A phenylalanine juts from a helix of the putative catalytic core domain of a cyanobacterial MazG NTP pyrophosphohydrolase. That protein is our target, and its ring is cradled by the light chain of an antibody Fv whose variants we compare here. The structures and the effects on binding all come from computation, not measurement, and may be mistaken.

Target sequence: MIPASVKPSSWLEKGIQIEKVNSLNLFKLTDELQDRMQELVDKKLSDSLTPKEASELEAIGDLIFIVTYINGQIVSAAQQSQDTETWEQKLDKN

Starting Fv: VH: QVQLVQSGAEVKKPGASVKVSCKASGYSFTWYIMHWVRQAPGQGLEWMGYISTSAGDTKYAQNFQDRVTMTRDTSISTAYMELSRLRSDDTAVYYCARTWIYDRGGLPIDYWGQGTTVTVSS VL: DIVMSQSPSSLSASVGDRVTITCKSSQSLYYEKYGINLLAWYQQKPGKSPKLLIYWAKMLESGVPDRFSGSGSGTDFTLTISSLQPEDFATYYCQQYLSSITFGQGTKLEIK

Co-folded model of the target and the binder:
């Protein structure tokens, strides 16, 4: 049984980008994926989600979990080795 | 930069209503749920409810269900919280706060407004 | 509703001390699908809005110093500050986000 029918490779290419935040490279969802996710969440709240859309939303949720987990590991690793500057001092964009 | 800028302090009498605004900038307003949380002087944080900014759906904490109304105007990226039939124990700082609209795999509240002091006194 | 209880309600400590704050929930916060606990820790300084420190019970938010750490699972959670700094004197809140949102009552950390 396949728990998700959405094609993750499409969202991996178009839905994920790397953005520098201070001295760290973190993963961020693209505007395109954010907009699609918003559309699906709105349909879920109005109880109008098709089964295919429900599978797509679940797959997006799994991707968000993975991205959030990886970013947390990146932050943890960098902070264990940081000595001199805070990311606040370098954060002047985003 | 993400900003949540709230309306100014209010002084009200018991029995009145107050409407606090929260204007968002620096992000897509409809991607985030807006929560309202209050803090009485010297007390902890009390969740009041949320509004889905895209759909307008609300969920209120049981203690506020019959007195709170949350609305938004997406054209100006602004959320509102109105609390009616004010009592002296409604004196508090009221915060707007956002969560990403999607689920438990993401972050909790990641940004808070500066707070709006509401004082209820006769 | 899920009730969150923090202890202690206040605590005095000196710079350099190791500090622990505990948080207990009336129900498990474990989210089996991802194997995570839906508990967050916030710091609030007087006159300021709360700031997110830790999510999923143990993951540091970006920009939070690594002297902060979170641990625990299920119903019992701990925030630890390994070497207290002057800027860490604040009130700390735990928060569950498994079912709606509820906060612990707070722990005020004061300088001795």
């Amino acid at each position: 049984m396949i728990p998700a029918s959405v094609k993750p490779s499409s969202w991996l290419e178009k839905g994920i980008q790397i953005e520098k935040v201070n001295s760290l490279n973190l993963f961020k969802l693209t505007d395109e994926l954010q907009d699609r996710m918003q559309e699906l969440v709105d349909k879920k709240l109005s109880d109008s989600l098709t089964p295919k859309e429900a599978s797509e939303l679940e797959a997006i949720g799994d991707l968000i979990f993975i991205v959030t987990y990886i970013n947390g590991q990146i932050v943890s690793a960098a902070q264990q080795s940081q000595d001199t500057e805070t990311w606040e001092q370098k954060l002047d964009k985003n | 930069q993400v900003q949540l800028v709230q309306s100014g302090a209010e002084v009200k009498k018991p029995g009145a209503s107050v409407k606090v605004s929260c204007k968002a900038s620096g992000y897509s307003f409809t991607w985030y749920i807006m929560h309202w949380v209050r803090q009485a002087p010297g007390q902890g944080l009390e969740w009041m409810g949320y509004i889905s900014t895209s759909a307008g759906d609300t969920k209120y904490a049981q203690n506020f269900q019959d007195r709170v109304t949350m609305t938004r105007d997406t054209s100006i990226s602004t959320a509102y919280m109105e609390l009616s039939r004010l009592r002296s124990d409604d004196t508090a700082v009221y915060y707007c706060a956002r969560t990403w609209i999607y689920d438990r795999g993401g972050l909790p509240i990641d940004y808070w407004g500066q707070g709006t002091t509401v004082t209820v006194s006769s | 509703d899920i009730v969150m209880s923090q202890s202690p309600s206040s605590l005095s400590a000196s710079v350099g001390d190791r500090v622990t704050i505990t948080c207990k929930s009336s129900q498990s916060l474990y989210y089996e699908k991802y194997g995570i606990n839906l508990l967050a820790w916030y710091q609030q300084k007087p006159g300021k809005s709360p700031k997110l420190l830790i999510y999923w019970a143990k993951m540091l938010e970006s920009g939070v110093p690594d002297r902060f750490s979170g641990s625990g699972s299920g119903t019992d959670f701990t925030l630890t500050i390994s070497s207290l700094q002057p800027e860490d004197f604040a009130t700390y809140y735990c928060q569950q986000y498994l079912s709606s949102i509820t906060f612990g009552q707070g722990t005020k950390l004061e300088i001795k």

Residues are numbered sequentially along each chain, not by an antibody scheme. Each mutant is built on and compared with the working design, meaning the best one so far.

## Heavy-chain W100P

Heavy-chain Trp100, in CDR-H3, lies against the target's Leu29, Gln34, Met37 and Ile64, and hydrogen-bonds to Gln34. Swapping it for proline is predicted to boost binding, and W100P is carried forward.

Proline makes no lasting contact with the target, although heavy-chain Thr30 gains a hydrogen bond to target Gln38. Light-chain Asp66 also ends up near the like-charged target Asp83. These contacts hardly explain the gain; perhaps proline's rigid backbone holds the loop in a useful shape.

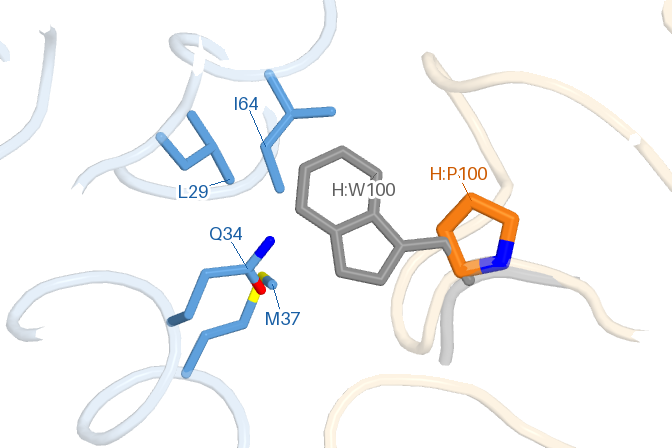
Heavy-chain W100P, with the old side chain in gray, the new one in orange, and target Leu29, Gln34, Met37 and Ile64 in blue. Dashes in these pictures mark polar contacts in a single prediction; a bond that most other predictions lack is treated as absent in the text.

## Heavy-chain W31T

In CDR-H1, heavy-chain Trp31 rests on target Asp31 and Gln34 and donates a hydrogen bond to Asp35. With threonine in its place, predicted binding is much weaker, so tryptophan stays.

Threonine touches target Gln34 and Asp35 but hydrogen-bonds to Gln34 instead, and the bond from heavy-chain Thr30 to target Gln38 disappears. A small side chain probably cannot cover this stretch of helix as a broad ring does.

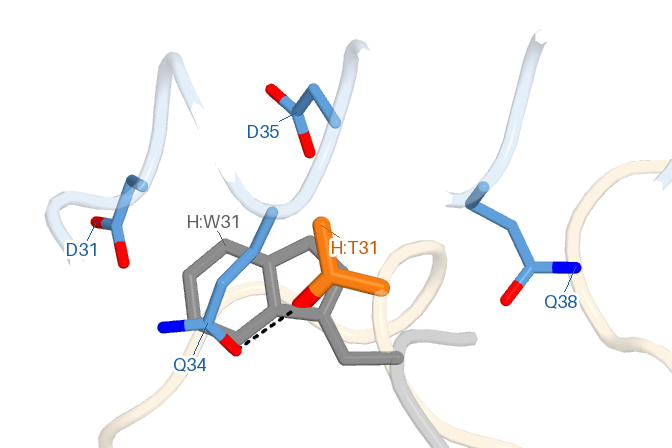
Heavy-chain W31T beside target Asp31, Gln34, Asp35 and Gln38.

## Heavy-chain Y102F and light-chain S62G

This mutant removes the hydroxyl of heavy-chain Tyr102, whose side chain meets target Met37 and Ile64, and trims light-chain Ser62, which sits on target Val75, to glycine. The pair is predicted to diminish binding and is dropped.

Phenylalanine keeps the tyrosine's partners and adds target Gly61, while the new glycine only grazes Val75. Lost packing or a looser CDR-L2 could be responsible, but the swaps cannot be judged separately.

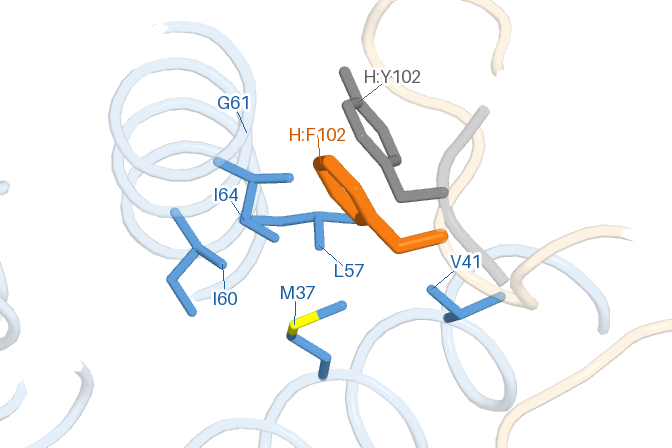
Heavy-chain Y102F among target Met37, Val41, Leu57, Gly61 and Ile64.

## Heavy-chain S54T

Heavy-chain Ser54, in CDR-H2, nestles against target Gln38 and hydrogen-bonds to it and to Asp42. Threonine adds a methyl group. Predicted binding is weaker, and the working design keeps serine.

The bond to target Asp42 survives, but the one to Gln38 does not. CDR-H3 contacts shift too: heavy-chain Tyr102 trades target Ile64 for Val41 and Leu57, and heavy-chain Arg104 forms a salt bridge with target Glu58. The methyl may keep the hydroxyl from pointing where it serves best.

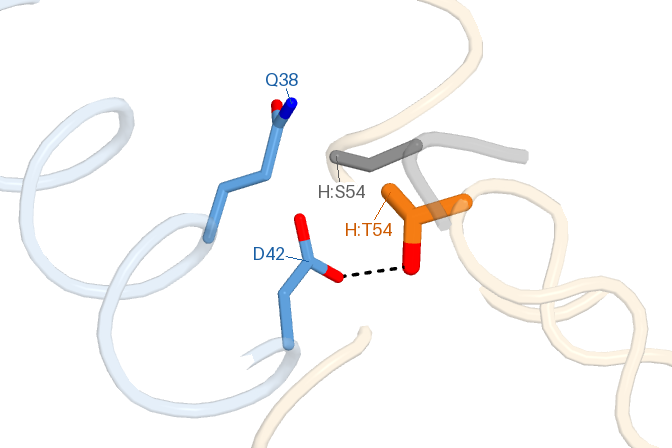
Heavy-chain S54T with target Gln38 and Asp42.

## Heavy-chain S28T and R104D

Neither heavy-chain Ser28 in CDR-H1 nor heavy-chain Arg104 in CDR-H3 holds a consistent contact with the target. Changing them to threonine and aspartate is predicted to boost binding, and both swaps join the working design.

The new residues also lack stable contacts, and light-chain Lys33 loses its salt bridge to target Asp62, so the contacts offer no explanation. An effect on loop shape or charge balance is possible, but neither swap can claim the credit alone.

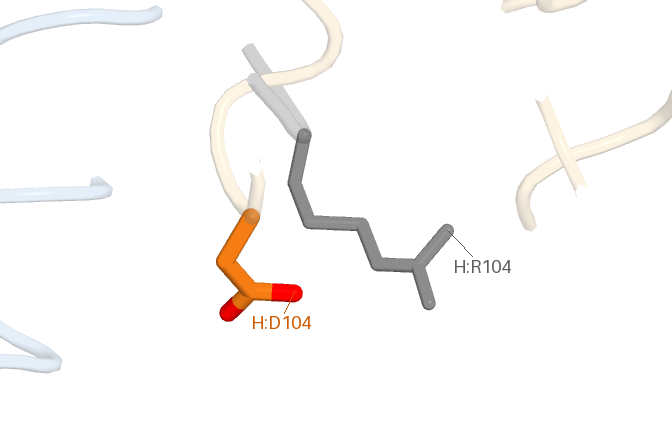
Heavy-chain R104D, with no target residue near enough to draw.

## Heavy-chain A55T and Y102R

Heavy-chain Ala55 just brushes target Asp42 and Leu45, while heavy-chain Tyr102 now lies across target Met37, Val41, Leu57 and Gly61. When they become threonine and arginine, predicted binding is far weaker. Neither swap is kept.

Threonine presses on target Asp42, and arginine on Met37 and Ile64. Heavy-chain Asp103 picks up target Lys44 and Leu57, while heavy-chain Ile101 loses target Gln38. Crowding in CDR-H2, repacking in CDR-H3 or the combination might be the cause.

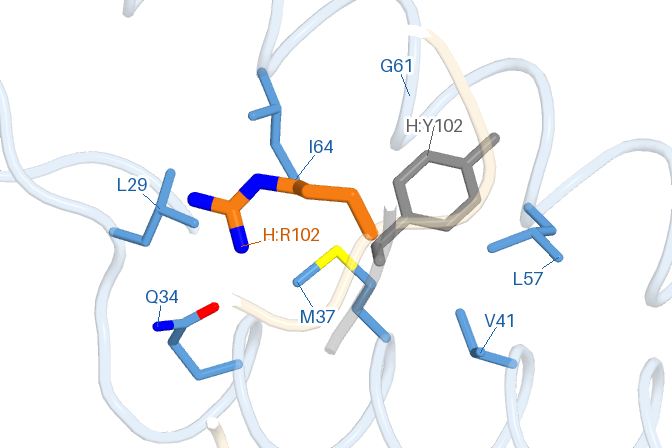
Heavy-chain Y102R amid target residues including Met37, Val41, Leu57, Gly61 and Ile64.

## Light-chain Y34K

Light-chain Tyr34, in CDR-L1, leans on target Asp62 and on Phe65, the jutting phenylalanine. It also hydrogen-bonds to the Asp62 side chain and to the backbone of Gly61 and Asp62. A lysine here is predicted to diminish binding sharply, so tyrosine remains.

The mutant cannot be placed reliably on the target, leaving its contacts unknown. Lysine might seem a natural partner for aspartate, but charge is probably a poor substitute for a flat ring with a precisely held hydroxyl.

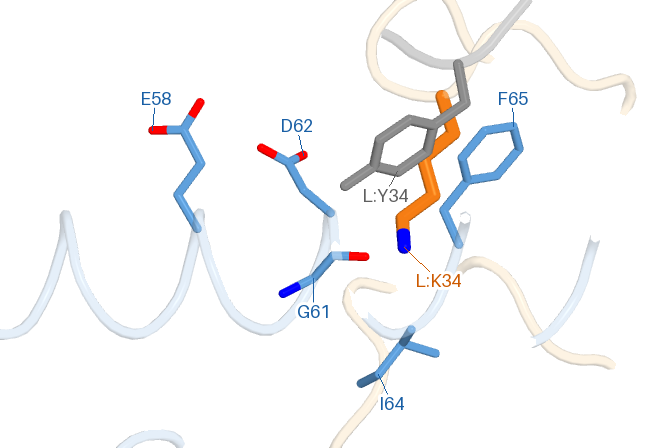
Light-chain Y34K laid onto the earlier design's pose, near target Glu58, Gly61, Asp62 and Phe65.

## Heavy-chain L107F

Heavy-chain Leu107, in CDR-H3, skims target Ile64 and Thr68, and this mutant makes it a phenylalanine. Predicted binding is weaker, and the swap is set aside.

The ring does settle against target Ile64, so the contacts alone don't account for the loss. Its bulk may strain the surrounding antibody loops.

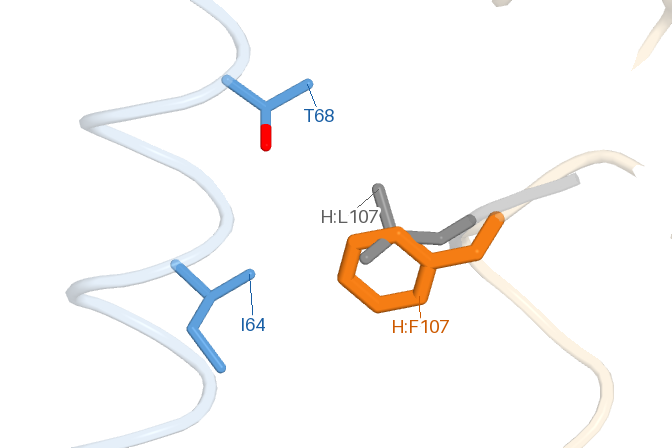
Heavy-chain L107F next to target Ile64 and Thr68.

## Heavy-chain S52Y

Heavy-chain Ser52, in CDR-H2, makes only glancing contact with target Asp42 and Leu45. With tyrosine there, predicted binding is stronger, and S52Y enters the working design.

The tyrosine lies against target Val41 and Leu45. Its ring likely covers a hydrophobic patch, spanning one helical turn, that serine is too short and polar to use.

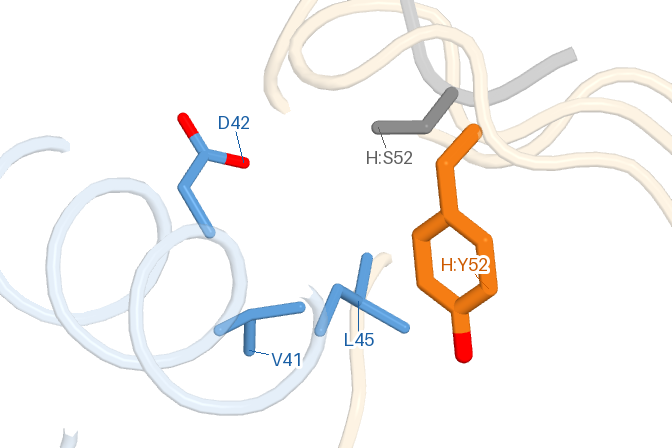
Heavy-chain S52Y facing target Val41, Asp42 and Leu45.

## Heavy-chain Y102E

In the current working design, heavy-chain Tyr102 sits on target Gly61 and Ile64. The swap to glutamate is predicted to diminish binding greatly and is discarded.

No trustworthy pose emerges for this mutant. A plausible reason for the loss is that a carboxylate is costly to bury on a mostly nonpolar surface, especially near the target's acidic Glu58 and Asp62.

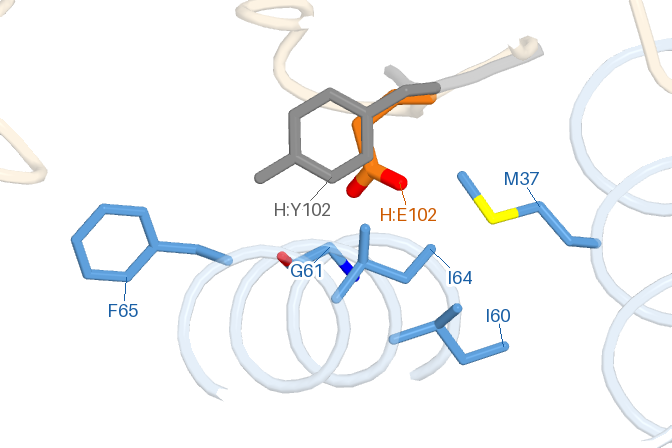
Heavy-chain Y102E laid onto the earlier design's pose, with target Met37, Ile60, Gly61, Ile64 and Phe65.

## Heavy-chain A55P

Here heavy-chain Ala55, on the fringe of target Asp42 and Leu45, becomes proline. Predicted binding comes out weaker, so alanine stays.

Proline makes firmer contact with target Leu45, but neighboring heavy-chain Ser54 no longer rests against target Gln38. Constraining this turn may nudge the serine out of position.

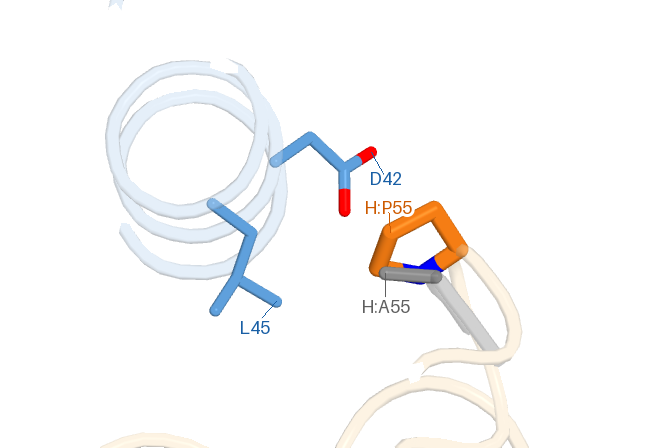
Heavy-chain A55P beside target Asp42 and Leu45.

## Heavy-chain I101L and light-chain I36M

Heavy-chain Ile101 touches target Val41, and light-chain Ile36 touches target Phe65. Replacing them with leucine and methionine leaves predicted binding about the same, and the working design keeps its isoleucines.

Both replacements hold the old contacts. Leucine also reaches target Met37 and Gln38, and methionine reaches target Tyr69. These positions may accept similar hydrophobic side chains, though opposing effects could also be cancelling.

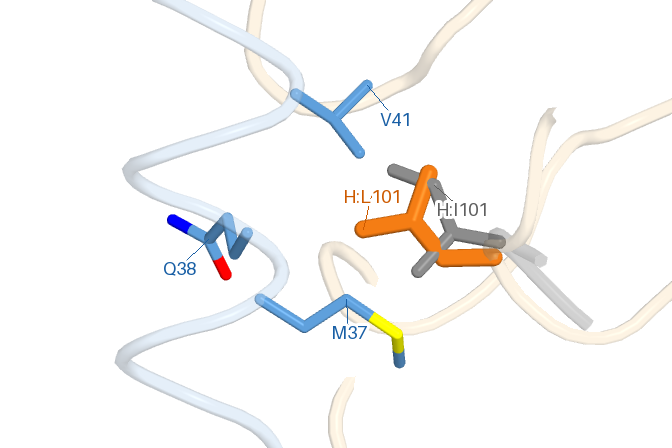
Heavy-chain I101L with target Met37, Gln38 and Val41.

## Heavy-chain W31Y

Heavy-chain Trp31 now covers target Asp31, Gln34 and Gln38, still with its hydrogen bond to Asp35. Predicted binding is essentially unchanged with tyrosine, and the swap is not adopted.

Tyrosine lies on target Gln34 and Asp35 and preserves that bond. Meanwhile, heavy-chain Tyr102 exchanges target Ile64 for Val41, and heavy-chain Leu107 takes up Ile64. Set beside W31T, this suggests that position 31 suits an aromatic ring able to donate a hydrogen bond to target Asp35.

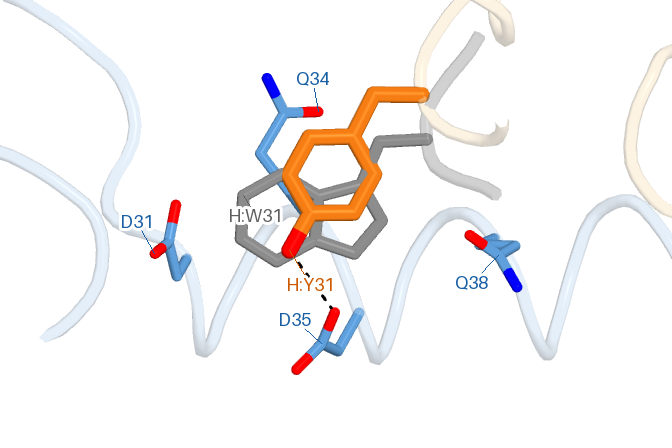
Heavy-chain W31Y against target Asp31, Gln34, Asp35 and Gln38.

## Heavy-chain Y102R

This time arginine alone replaces heavy-chain Tyr102, which contacts target Gly61 and Ile64. Predicted binding holds about level, and tyrosine is retained.

Arginine keeps the contact with target Ile64. Its long stem can probably stand in for the ring, and its charge should suit the acidic neighborhood better than glutamate's. That casts suspicion on A55T in the earlier pair, although heavy-chain Tyr52 has arrived since, so the comparison is imperfect.

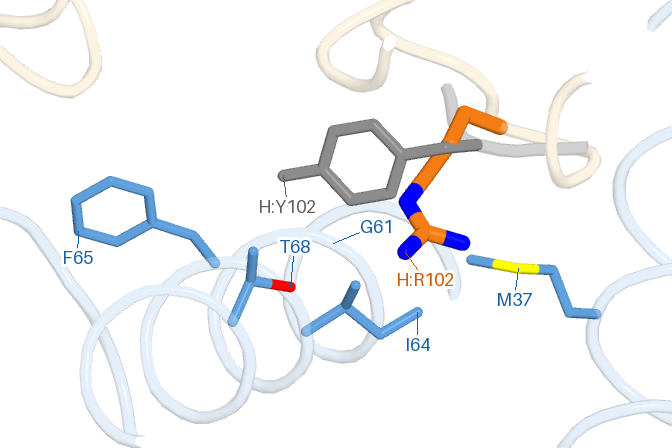
Heavy-chain Y102R near target Met37, Gly61, Ile64, Phe65 and Thr68.

## Heavy-chain D57P and I101V

Heavy-chain Asp57, in CDR-H2, abuts target Leu45, and heavy-chain Ile101 abuts target Val41. Swapping in proline and valine is predicted to diminish binding, so both are left out.

Those contacts persist and valine adds target Met37, but heavy-chain Thr30 loses its hydrogen bond to target Gln38. A small shift in how the loops sit could explain this, and either swap might cause it.

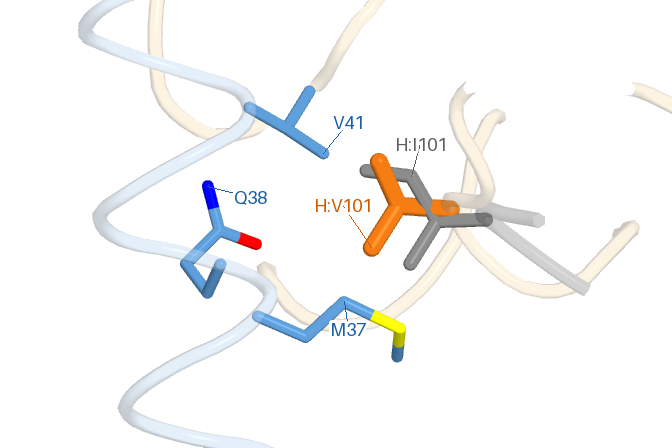
Heavy-chain I101V alongside target Met37, Gln38 and Val41.

## Heavy-chain D104S and light-chain Y55L

Heavy-chain Asp104 scarcely reaches target Lys44, while light-chain Tyr55, a framework residue, rests on target Thr68. With serine and leucine in their places, predicted binding is much the same, and the working design stands.

Serine comes faintly into contact with target Gly61 and Asp62, and leucine only grazes Thr68. Unless the swaps offset each other, neither old contact seems to contribute much.

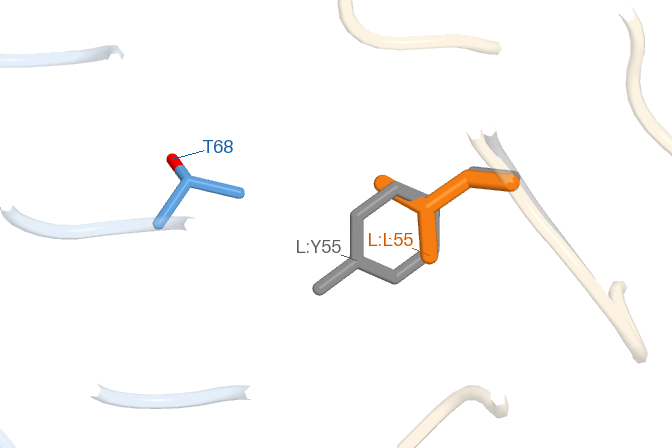
Light-chain Y55L at target Thr68, with the old binder laid onto the new pose.

## The final design and what the target wants

The best design of the series carries heavy-chain S28T, S52Y, W100P and R104D, with the light chain unchanged. Its predicted binding is far stronger than the starting Fv's, and its interface is modelled with confidence.

Final Fv: VH: QVQLVQSGAEVKKPGASVKVSCKASGYTFTWYIMHWVRQAPGQGLEWMGYIYTSAGDTKYAQNFQDRVTMTRDTSISTAYMELSRLRSDDTAVYYCARTPIYDDGGLPIDYWGQGTTVTVSS VL: DIVMSQSPSSLSASVGDRVTITCKSSQSLYYEKYGINLLAWYQQKPGKSPKLLIYWAKMLESGVPDRFSGSGSGTDFTLTISSLQPEDFATYYCQQYLSSITFGQGTKLEIK

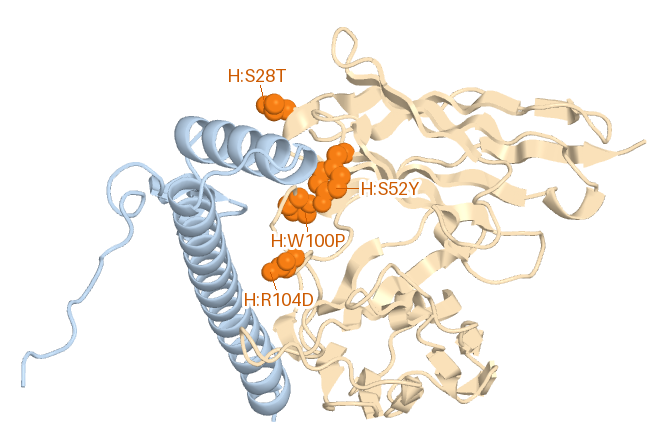
The final complex, with the target in pale blue, the Fv in pale orange and the side chains that differ from the start as orange spheres.

The predictions favor aromatic rings spread along the target's helices. The clearest cases are light-chain Tyr34, which combines packing on target Phe65 with hydrogen bonds to Gly61 and Asp62, and a tryptophan or tyrosine at heavy-chain 31 that bonds to target Asp35. Light-chain Ile36 and Trp56 complete the modelled cradle around target Phe65, though neither is varied alone.

Over target Val41 and Leu45, they favor tyrosine at heavy-chain 52, supported by isoleucine or perhaps leucine at heavy-chain 101. The nearby turn does best with small residues: heavy-chain Ser54, bonding to target Gln38 and Asp42, and heavy-chain Ala55. In CDR-H3, proline is preferred to tryptophan at 100, and 102 accepts tyrosine or, in the final setting, arginine against target Ile64.

The predictions argue against glutamate at heavy-chain 102, giving up the ring at heavy-chain 31 or light-chain 34, and adding bulk at heavy-chain 54, 55 or 107. Extra contact alone is a poor guide here, since a larger side chain can touch more of the target and still weaken predicted binding.